The target was Gp25, from Voetvirus.

Target sequence: MTTSDVAHRAVLFCKQNCGPCELTKEFVFAIRPQLTEYLTIMQKENHSALVEAYDLNLYPTLLVVDEYGHELQKIIGGKNVREHLVNILNTIRYNRNT

Starting nanobody, numbered sequentially rather than by an antibody scheme: DVQLVESGGGSVQAGGSLRLSCAASGRSVSEYAIAWFRQAPGKEREFVVAINDALGLTSYADSVKGRFTISVDNAKDTVYLQMNSLKPEDTAVYYCAAGKYISHEPGGYSYWGLGTQVTVSS

Predicted starting complex, target first:
Amino acid sequence: MTTSDVAHRAVLFCKQNCGPCELTKEFVFAIRPQLTEYLTIMQKENHSALVEAYDLNLYPTLLVVDEYGHELQKIIGGKNVREHLVNILNTIRYNRNT
Amino acid sequence: DVQLVESGGGSVQAGGSLRLSCAASGRSVSEYAIAWFRQAPGKEREFVVAINDALGLTSYADSVKGRFTISVDNAKDTVYLQMNSLKPEDTAVYYCAAGKYISHEPGGYSYWGLGTQVTVSS
């Protein structure tokens, strides 16, 4: 399942001094607010516990979780994230509104 | 390992409010899903609410939705349970628990406090 029917929230992890991260954040800011309400952007430097818990080693990475926090998907790399993000957010929005 | 200590329990009239605290030490609350369970005499532990504040995830039992609110103060490593519109059926020992994931089952949590008594009288 590429985007799970239990997908509940997406978190974009970025790091400081990361060009692909900045491009990806610019892409996010162009997305409709109704979709981005299901997305949180985090700097790895402020969230070491989550970085350790989800084994986050490369940036940017999009983490998709269910309502319990179980990892459903990791999308690694800015190009990959930009390619899939809108579909992932639409799926989350559908899941949470039906 | 994380140690959890509940406080704020007590006696209150029906319709009243209480705020419970769960203070964590040893590890940060941001590393865990934190849950409240309750147990009335002769009953099994019942799920009340859980939060993973870092991920923005919260789950409430239907019986407490709209009346109870969970929150986190990361600076104090403390989780709060604000209980409003209390009913006699809310009478129980309330336990704080920590685990990796939110779960509605007690078995989903590895660390437990000793509990705090809440008594709601008519």
């Amino acid at each position: 399942m590429t985007t799970s029917d239990v997908a509940h929230r997406a978190v974009l992890f970025c790091k400081q001094n990361c060009g692909p991260c900045e491009l990806t954040k610019e892409f996010v800011f162009a997305i409709r607010p109704q979709l981005t309400e299901y997305l949180t952007i985090m700097q790895k430097e402020n969230h070491s516990a989550l970085v350790e818990a989800y084994d986050l080693n490369l940036y940017p990475t999009l983490l998709v979780v269910d309502e319990y926090g179980h990892e459903l998907q990791k999308i690694i790399g800015g190009k990959n994230v930009r390619e899939h993000l809108v579909n992932i957010l639409n799926t989350i929005r559908y899941n949470r509104n039906t | 390992d994380v140690q959890l200590v509940e406080s704020g329990g007590g006696s209150v009239q029906a319709g009243g409010s209480l705020r419970l605290s769960c203070a964590a030490s040893g590890r940060s609350v941001s590393e865990y899903a934190i849950a409240w369970f309750r147990q009335a005499p002769g009953k099994e532990r019942e799920f009340v609410v859980a939060i993973n504040d870092a991920l923005g995830l919260t789950s409430y039992a239907d019986s407490v939705k709209g009346r109870f609110t969970i929150s986190v103060d990361n600076a104090k490593d403390t989780v709060y349970l604000q209980m409003n519109s209390l009913k006699p059926e809310d009478t129980a020992v309330y336990y704080c628990a920590a685990g990796k994931y939110i779960s509605h089952e007690p078995g989903g949590y590895s660390y437990w406090g000793l509990g705090t008594q809440v008594t709601v009288s008519s």

Every structure and binding effect described here is a computational prediction, not a measurement.

## Candidate 1: L55F and I102M

The binder's Leu55, in CDR2, made a backbone hydrogen bond with target Arg9 and lay against Leu50 and Tyr54. Binder Ile102, in CDR3, rested on target Tyr68, their backbones hydrogen-bonded. The model with L55F and I102M appeared to bind far more weakly than the starting design. It gave no reliable binding arrangement, so neither change could be singled out.

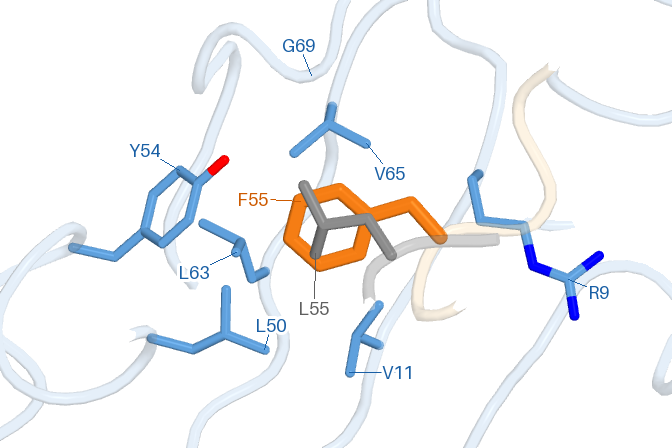
L55F near target Arg9, Leu50 and Tyr54, with the old side chain gray, the new one orange and target residues blue. Dashes in these pictures mark polar contacts in a single prediction; some don't hold up in repeat predictions, and the text doesn't count them.

## Candidate 2: I34V

Binder Ile34, in CDR1, had no lasting contact with Gp25. The I34V variant was predicted to bind more strongly and became the incumbent. Val34 stayed off the target too, but binder Glu31 gained contact with target His47 and hydrogen bonds to the backbone of Ala49 and Leu50. Removing a methyl group may have let the loop settle differently.

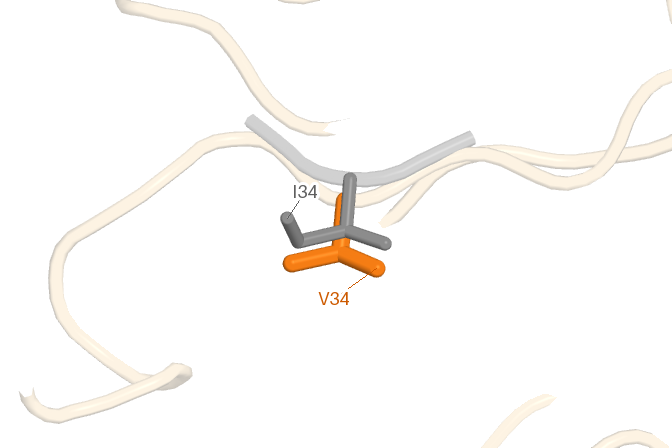
I34V, with no target residue close enough to be drawn.

## Candidate 3: K100Y

Binder Lys100, in CDR3, touched target Ala53 and hydrogen-bonded to its backbone. Predicted affinity with K100Y was compromised, so lysine stayed. Tyr100 still touched Ala53 but bonded to target Glu52 instead, while binder Glu31 gained a bond to the Ser48 backbone and Tyr101 reached Tyr54. These gains did not explain the decline, though a flexible, positive side chain may better suit a helix carrying Glu52.

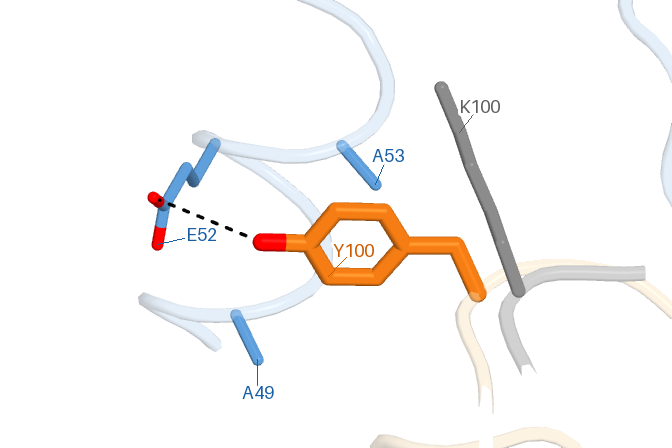
K100Y beside target Ala49, Glu52 and Ala53.

## Candidate 4: L57I

In the incumbent, CDR2's Leu57 leaned against target Glu67. With L57I, the modeled complex weakened sharply, and the change was dropped. Ile57 touched target His8 and Arg9 as well as Glu67, so wider contact did not mean a better fit. Isoleucine branches right beside the backbone, which may have been awkward here.

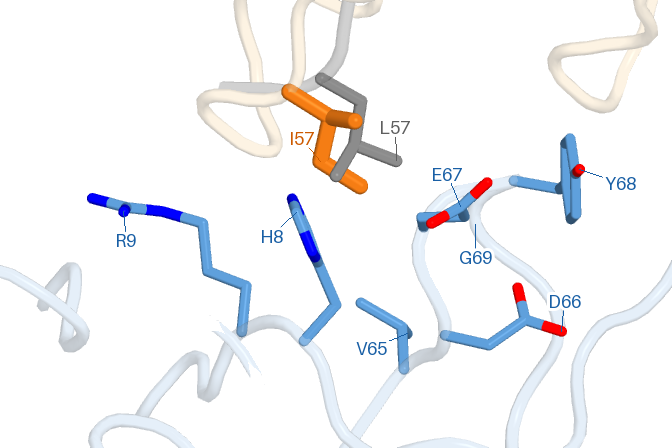
L57I near target His8, Arg9 and Glu67.

## Candidate 5: V29I, E31D, Y101F and S110D

Binder Glu31 lay against target His47, Ala49 and Leu50, bonding to the backbone of the latter two, and binder Tyr101 covered Gly69 and His70. Val29 in CDR1 and Ser110 in CDR3 had no regular target partners. Together, the changes appeared to enhance binding in the model, making this the incumbent.

Asp31 kept the same neighbors but traded the backbone bonds for a hydrogen bond to His47. Phe101 added target Tyr54, while Ile29 and Asp110 stayed out of contact. Binder Leu55 lost Tyr54, and Lys100 lost its bond to Ala53. The shorter acid plausibly suited His47, and a ring without a hydroxyl may have suited Tyr54, but no change was isolated.

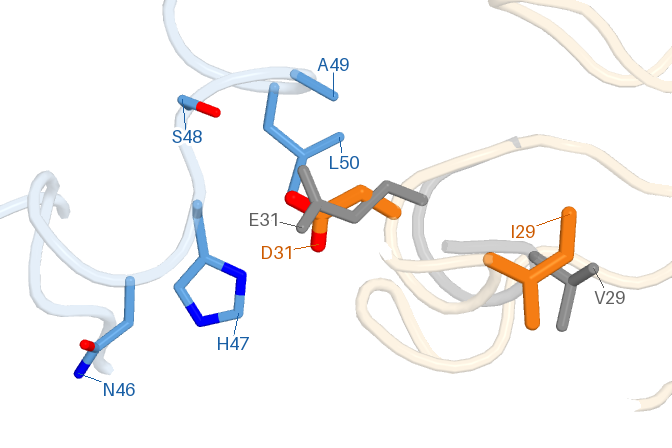
E31D and V29I near target His47, Ala49 and Leu50.

## Candidate 6: S28K and N52L

Binder Ser28, in CDR1, had no persistent target contact, and Asn52, in CDR2, only grazed target Leu50. The S28K and N52L variant was expected to bind more strongly than the incumbent, and replaced it. Lys28 hydrogen-bonded to the backbone of target Asn46, whereas Leu52 made no stable contact. Binder Asp31 let go of Ala49, and Leu55 of Leu50. Lysine's longer reach offered a plausible reason for the gain, although N52L could have contributed indirectly.

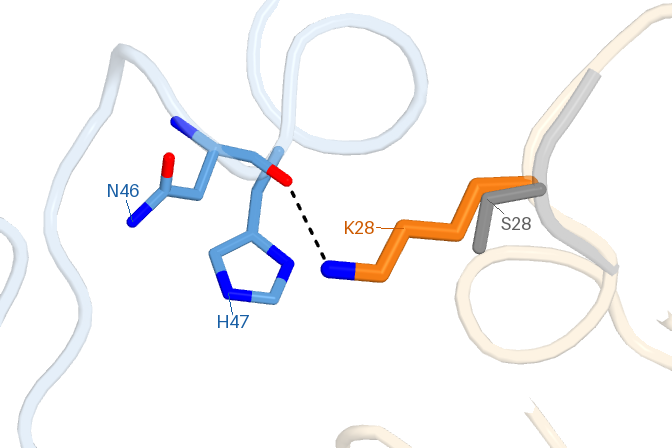
S28K beside target Asn46 and His47.

## Candidate 7: R27H, D31E, L55Y and I102G

Binder Arg27, in CDR1, hydrogen-bonded to target Ser48 and formed a salt bridge with Glu52. Asp31 bonded to target His47 and touched Leu50, while Leu55 and Ile102 held their backbone bonds to Arg9 and Tyr68. Predicted affinity for the combination was severely compromised, and the incumbent stood. No dependable pose emerged. Histidine is shorter than arginine and mostly neutral, and glycine has no side chain to offer Tyr68, but with all three loops altered the cause remained open.

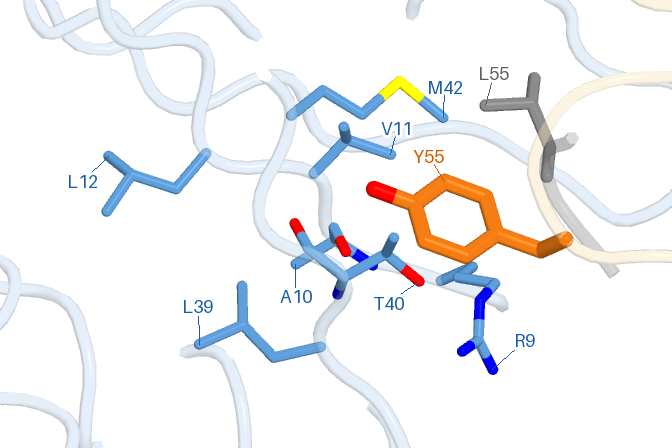
L55Y laid onto the earlier design's pose, near target Arg9, Val11 and Met42.

## Candidate 8: I102Q

Binder Ile102 still met target Tyr68 through both side-chain contact and a backbone hydrogen bond. Owing to I102Q, the computed complex weakened greatly, so isoleucine stayed. Gln102 preserved both interactions, but binder Arg27 lost its salt bridge with target Glu52. A flexible, polar side chain probably fitted the tyrosine less well than a compact hydrophobic one, perhaps shifting the whole binder.

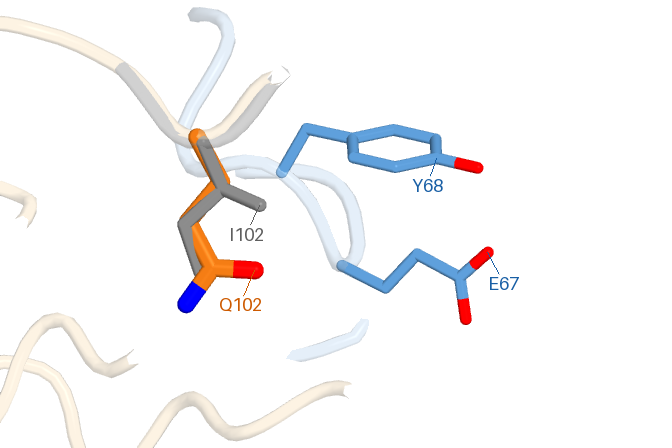
I102Q beside target Glu67 and Tyr68.

## Candidate 9: L57Y and H104I

Binder Leu57 rested on target Glu67, and CDR3's His104 just brushed Tyr68. When modeled, L57Y with H104I appeared to impair binding, and neither was kept. Tyr57 hydrogen-bonded to the backbone of target Ala7, Arg9, Val65 and Asp66 and lay against Arg9, Val65, Asp66 and Glu67. Ile104 had no consistent partner. The richer contacts did not account for the decline, which could have come from either change.

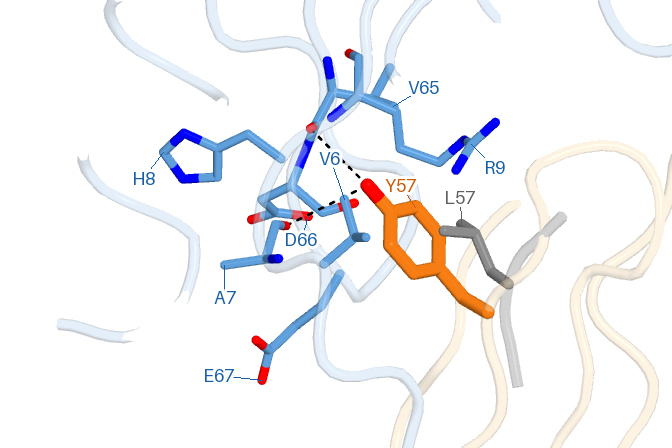
L57Y among target Ala7, Arg9, Val65, Asp66 and Glu67.

## Candidate 10: D31Y and Y32F

Binder Asp31 bonded to target His47 and touched Leu50, while its CDR1 neighbor Tyr32 sat against Ala49. The D31Y and Y32F variant was predicted to bind much more weakly than the incumbent and was discarded. Tyr31 touched Ala49 and Leu50 but not His47, and Phe32 left the target. Binder Arg27 lost its salt bridge, Lys28 its bond to Asn46, and Lys100 its contact with Ala53. The bulky ring at 31 may have displaced the loop, though its effect was not separated from Y32F.

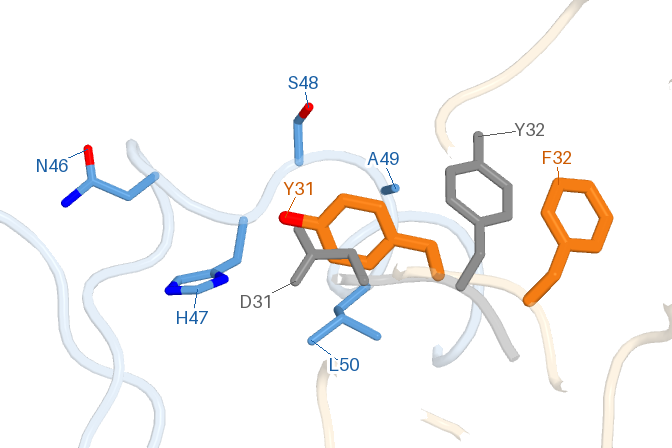
D31Y and Y32F near target His47, Ala49 and Leu50.

## Candidate 11: I102F

The incumbent's Ile102 nestled against target Tyr68, backbone bonded to backbone. Predicted affinity for I102F was heavily compromised, leaving the incumbent in place. Phe102 touched Tyr68 without the hydrogen bond, and binder Phe101 moved from target Gly69 and His70 toward Ala53. Since both glutamine and phenylalanine fared poorly, this position seemed to need isoleucine's shape as well as its hydrophobicity.

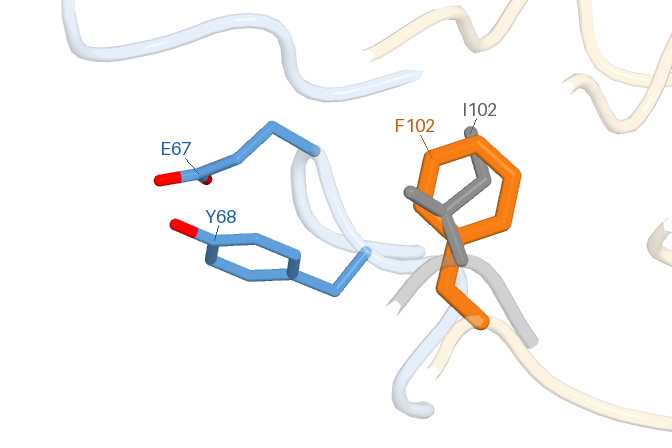
I102F beside target Glu67 and Tyr68.

## Candidate 12: D31S and L55D

Binder Asp31 engaged target His47 and Leu50, and Leu55 made its backbone bond with Arg9. With D31S and L55D, the complex was predicted to weaken drastically, and both were dropped. The variant could not be placed reliably on Gp25. An aspartate near Arg9 might look attractive, but its charge would also sit near hydrophobic target residues such as Val11 and Leu50. Losing the acid at 31 could equally have mattered.

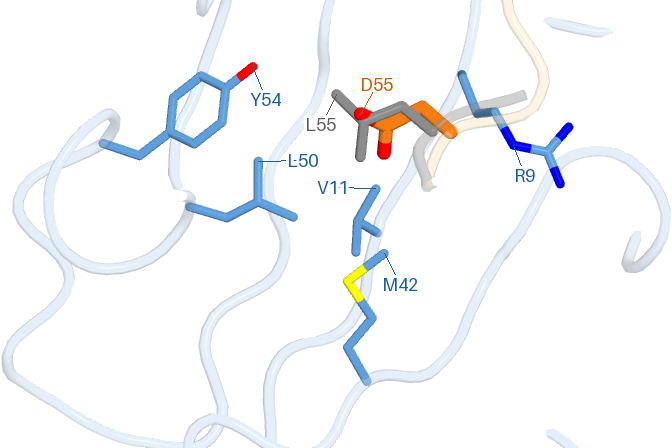
L55D laid onto the earlier design's pose, near target Arg9, Val11, Leu50 and Tyr54.

## Candidate 13: L57T

Binder Leu57's partner remained target Glu67. In the model, L57T appeared to impair binding severely, so leucine stayed. Thr57 kept that contact and added a hydrogen bond to the Glu67 backbone, but binder Leu55 lost its bond to Arg9. Threonine, like isoleucine, branches at the beta carbon, suggesting that such branching sat poorly in this part of CDR2.

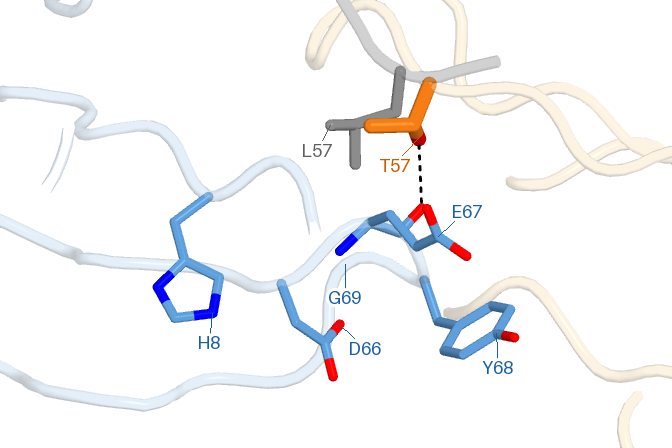
L57T near target His8, Asp66 and Glu67.

## Candidate 14: A54M and L55Q

Binder Ala54, in CDR2, lightly touched target Thr40, Met42 and Leu50, next to Leu55's backbone bond with Arg9. The A54M and L55Q variant was expected to bind far more weakly than the incumbent and was set aside. Its placement was too uncertain to assign contacts. Methionine may have crowded the target's strand, or glutamine may have been too polar for its surroundings.

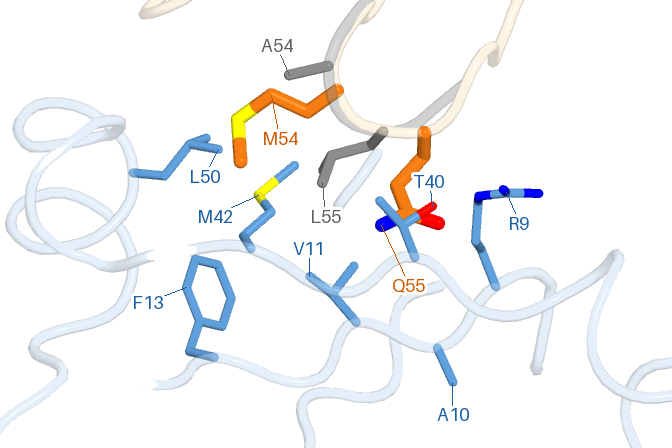
L55Q and A54M laid onto the earlier design's pose, near target Arg9, Thr40, Met42 and Leu50.

## Candidate 15: Y32K

Binder Tyr32 lay against target Ala49. Predicted affinity for Y32K was essentially unaltered, and the incumbent stayed. Lys32 made no sustained contact, suggesting that the ring's contact with Ala49 contributed little. In hindsight, this made D31Y the likelier cause of candidate 10's decline.

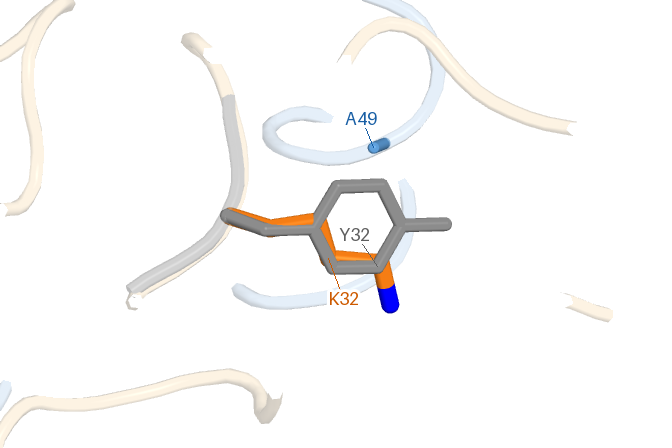
Y32K near target Ala49.

## Candidate 16: R27Y, A54R, F101L and I102L

Binder Arg27 engaged target Ser48 and Glu52, and Ala54 skimmed Thr40, Met42 and Leu50. Phe101 spanned target Tyr54, Gly69 and His70, and Ile102 held Tyr68. Owing to these changes, the modeled complex weakened greatly, and none was kept. No trustworthy pose was found. Removing the salt-bridging charge, enlarging position 54 or reshaping CDR3 could each have been responsible.

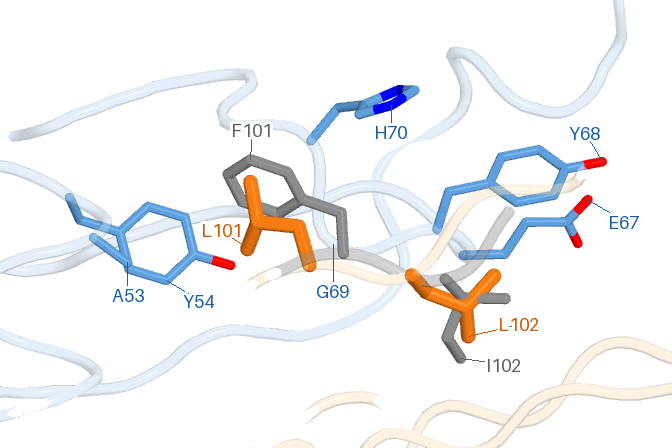
F101L and I102L near target Tyr54, Tyr68, Gly69 and His70.

## What the predictions favored

Candidate 6 was the best overall, carrying S28K, V29I, E31D, I34V, N52L, Y101F and S110D. It was predicted to bind far better than the starting design, with a confidently modeled interface.

Final sequence: DVQLVESGGGSVQAGGSLRLSCAASGRKISDYAVAWFRQAPGKEREFVVAILDALGLTSYADSVKGRFTISVDNAKDTVYLQMNSLKPEDTAVYYCAAGKFISHEPGGYDYWGLGTQVTVSS

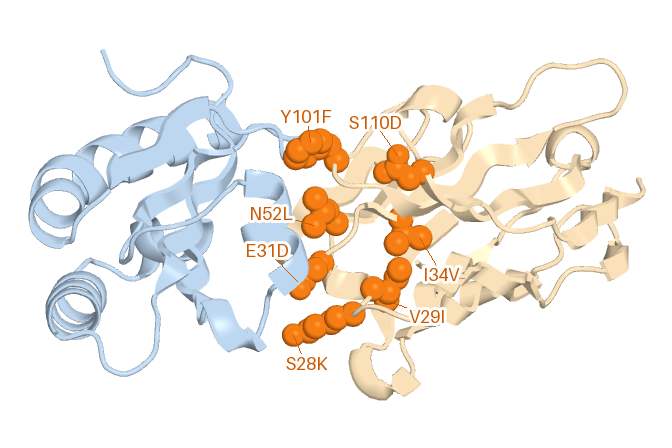
The final complex, with the target pale blue, the binder pale orange and side chains that differ from the start as orange spheres.

In CDR1, the predictions favored polar partners for the target's stretch from Asn46 to Glu52: long, positive side chains at binder 27 and 28, and a short acid at 31 facing His47. Position 32 tolerated lysine, and valine at 34 helped without touching the target.

In CDR3, they favored lysine over tyrosine at 100, an aromatic ring at 101 across target Tyr54, Gly69 and His70, and isoleucine at 102 with its backbone bonded to Tyr68. In CDR2, they favored a small residue at 54, leucine at 55 with its backbone bonded to target Arg9, and leucine at 57 against Glu67. The preferences at 27, 28, 31, 54, 55 and 101 rested on combined changes and were less certain.

The clearest things to avoid were beta-branched side chains at 57 and glutamine or phenylalanine at 102. Every candidate that replaced Leu55 also fared very poorly. Extra contacts alone were a poor guide, since several candidates gained them and still lost predicted affinity.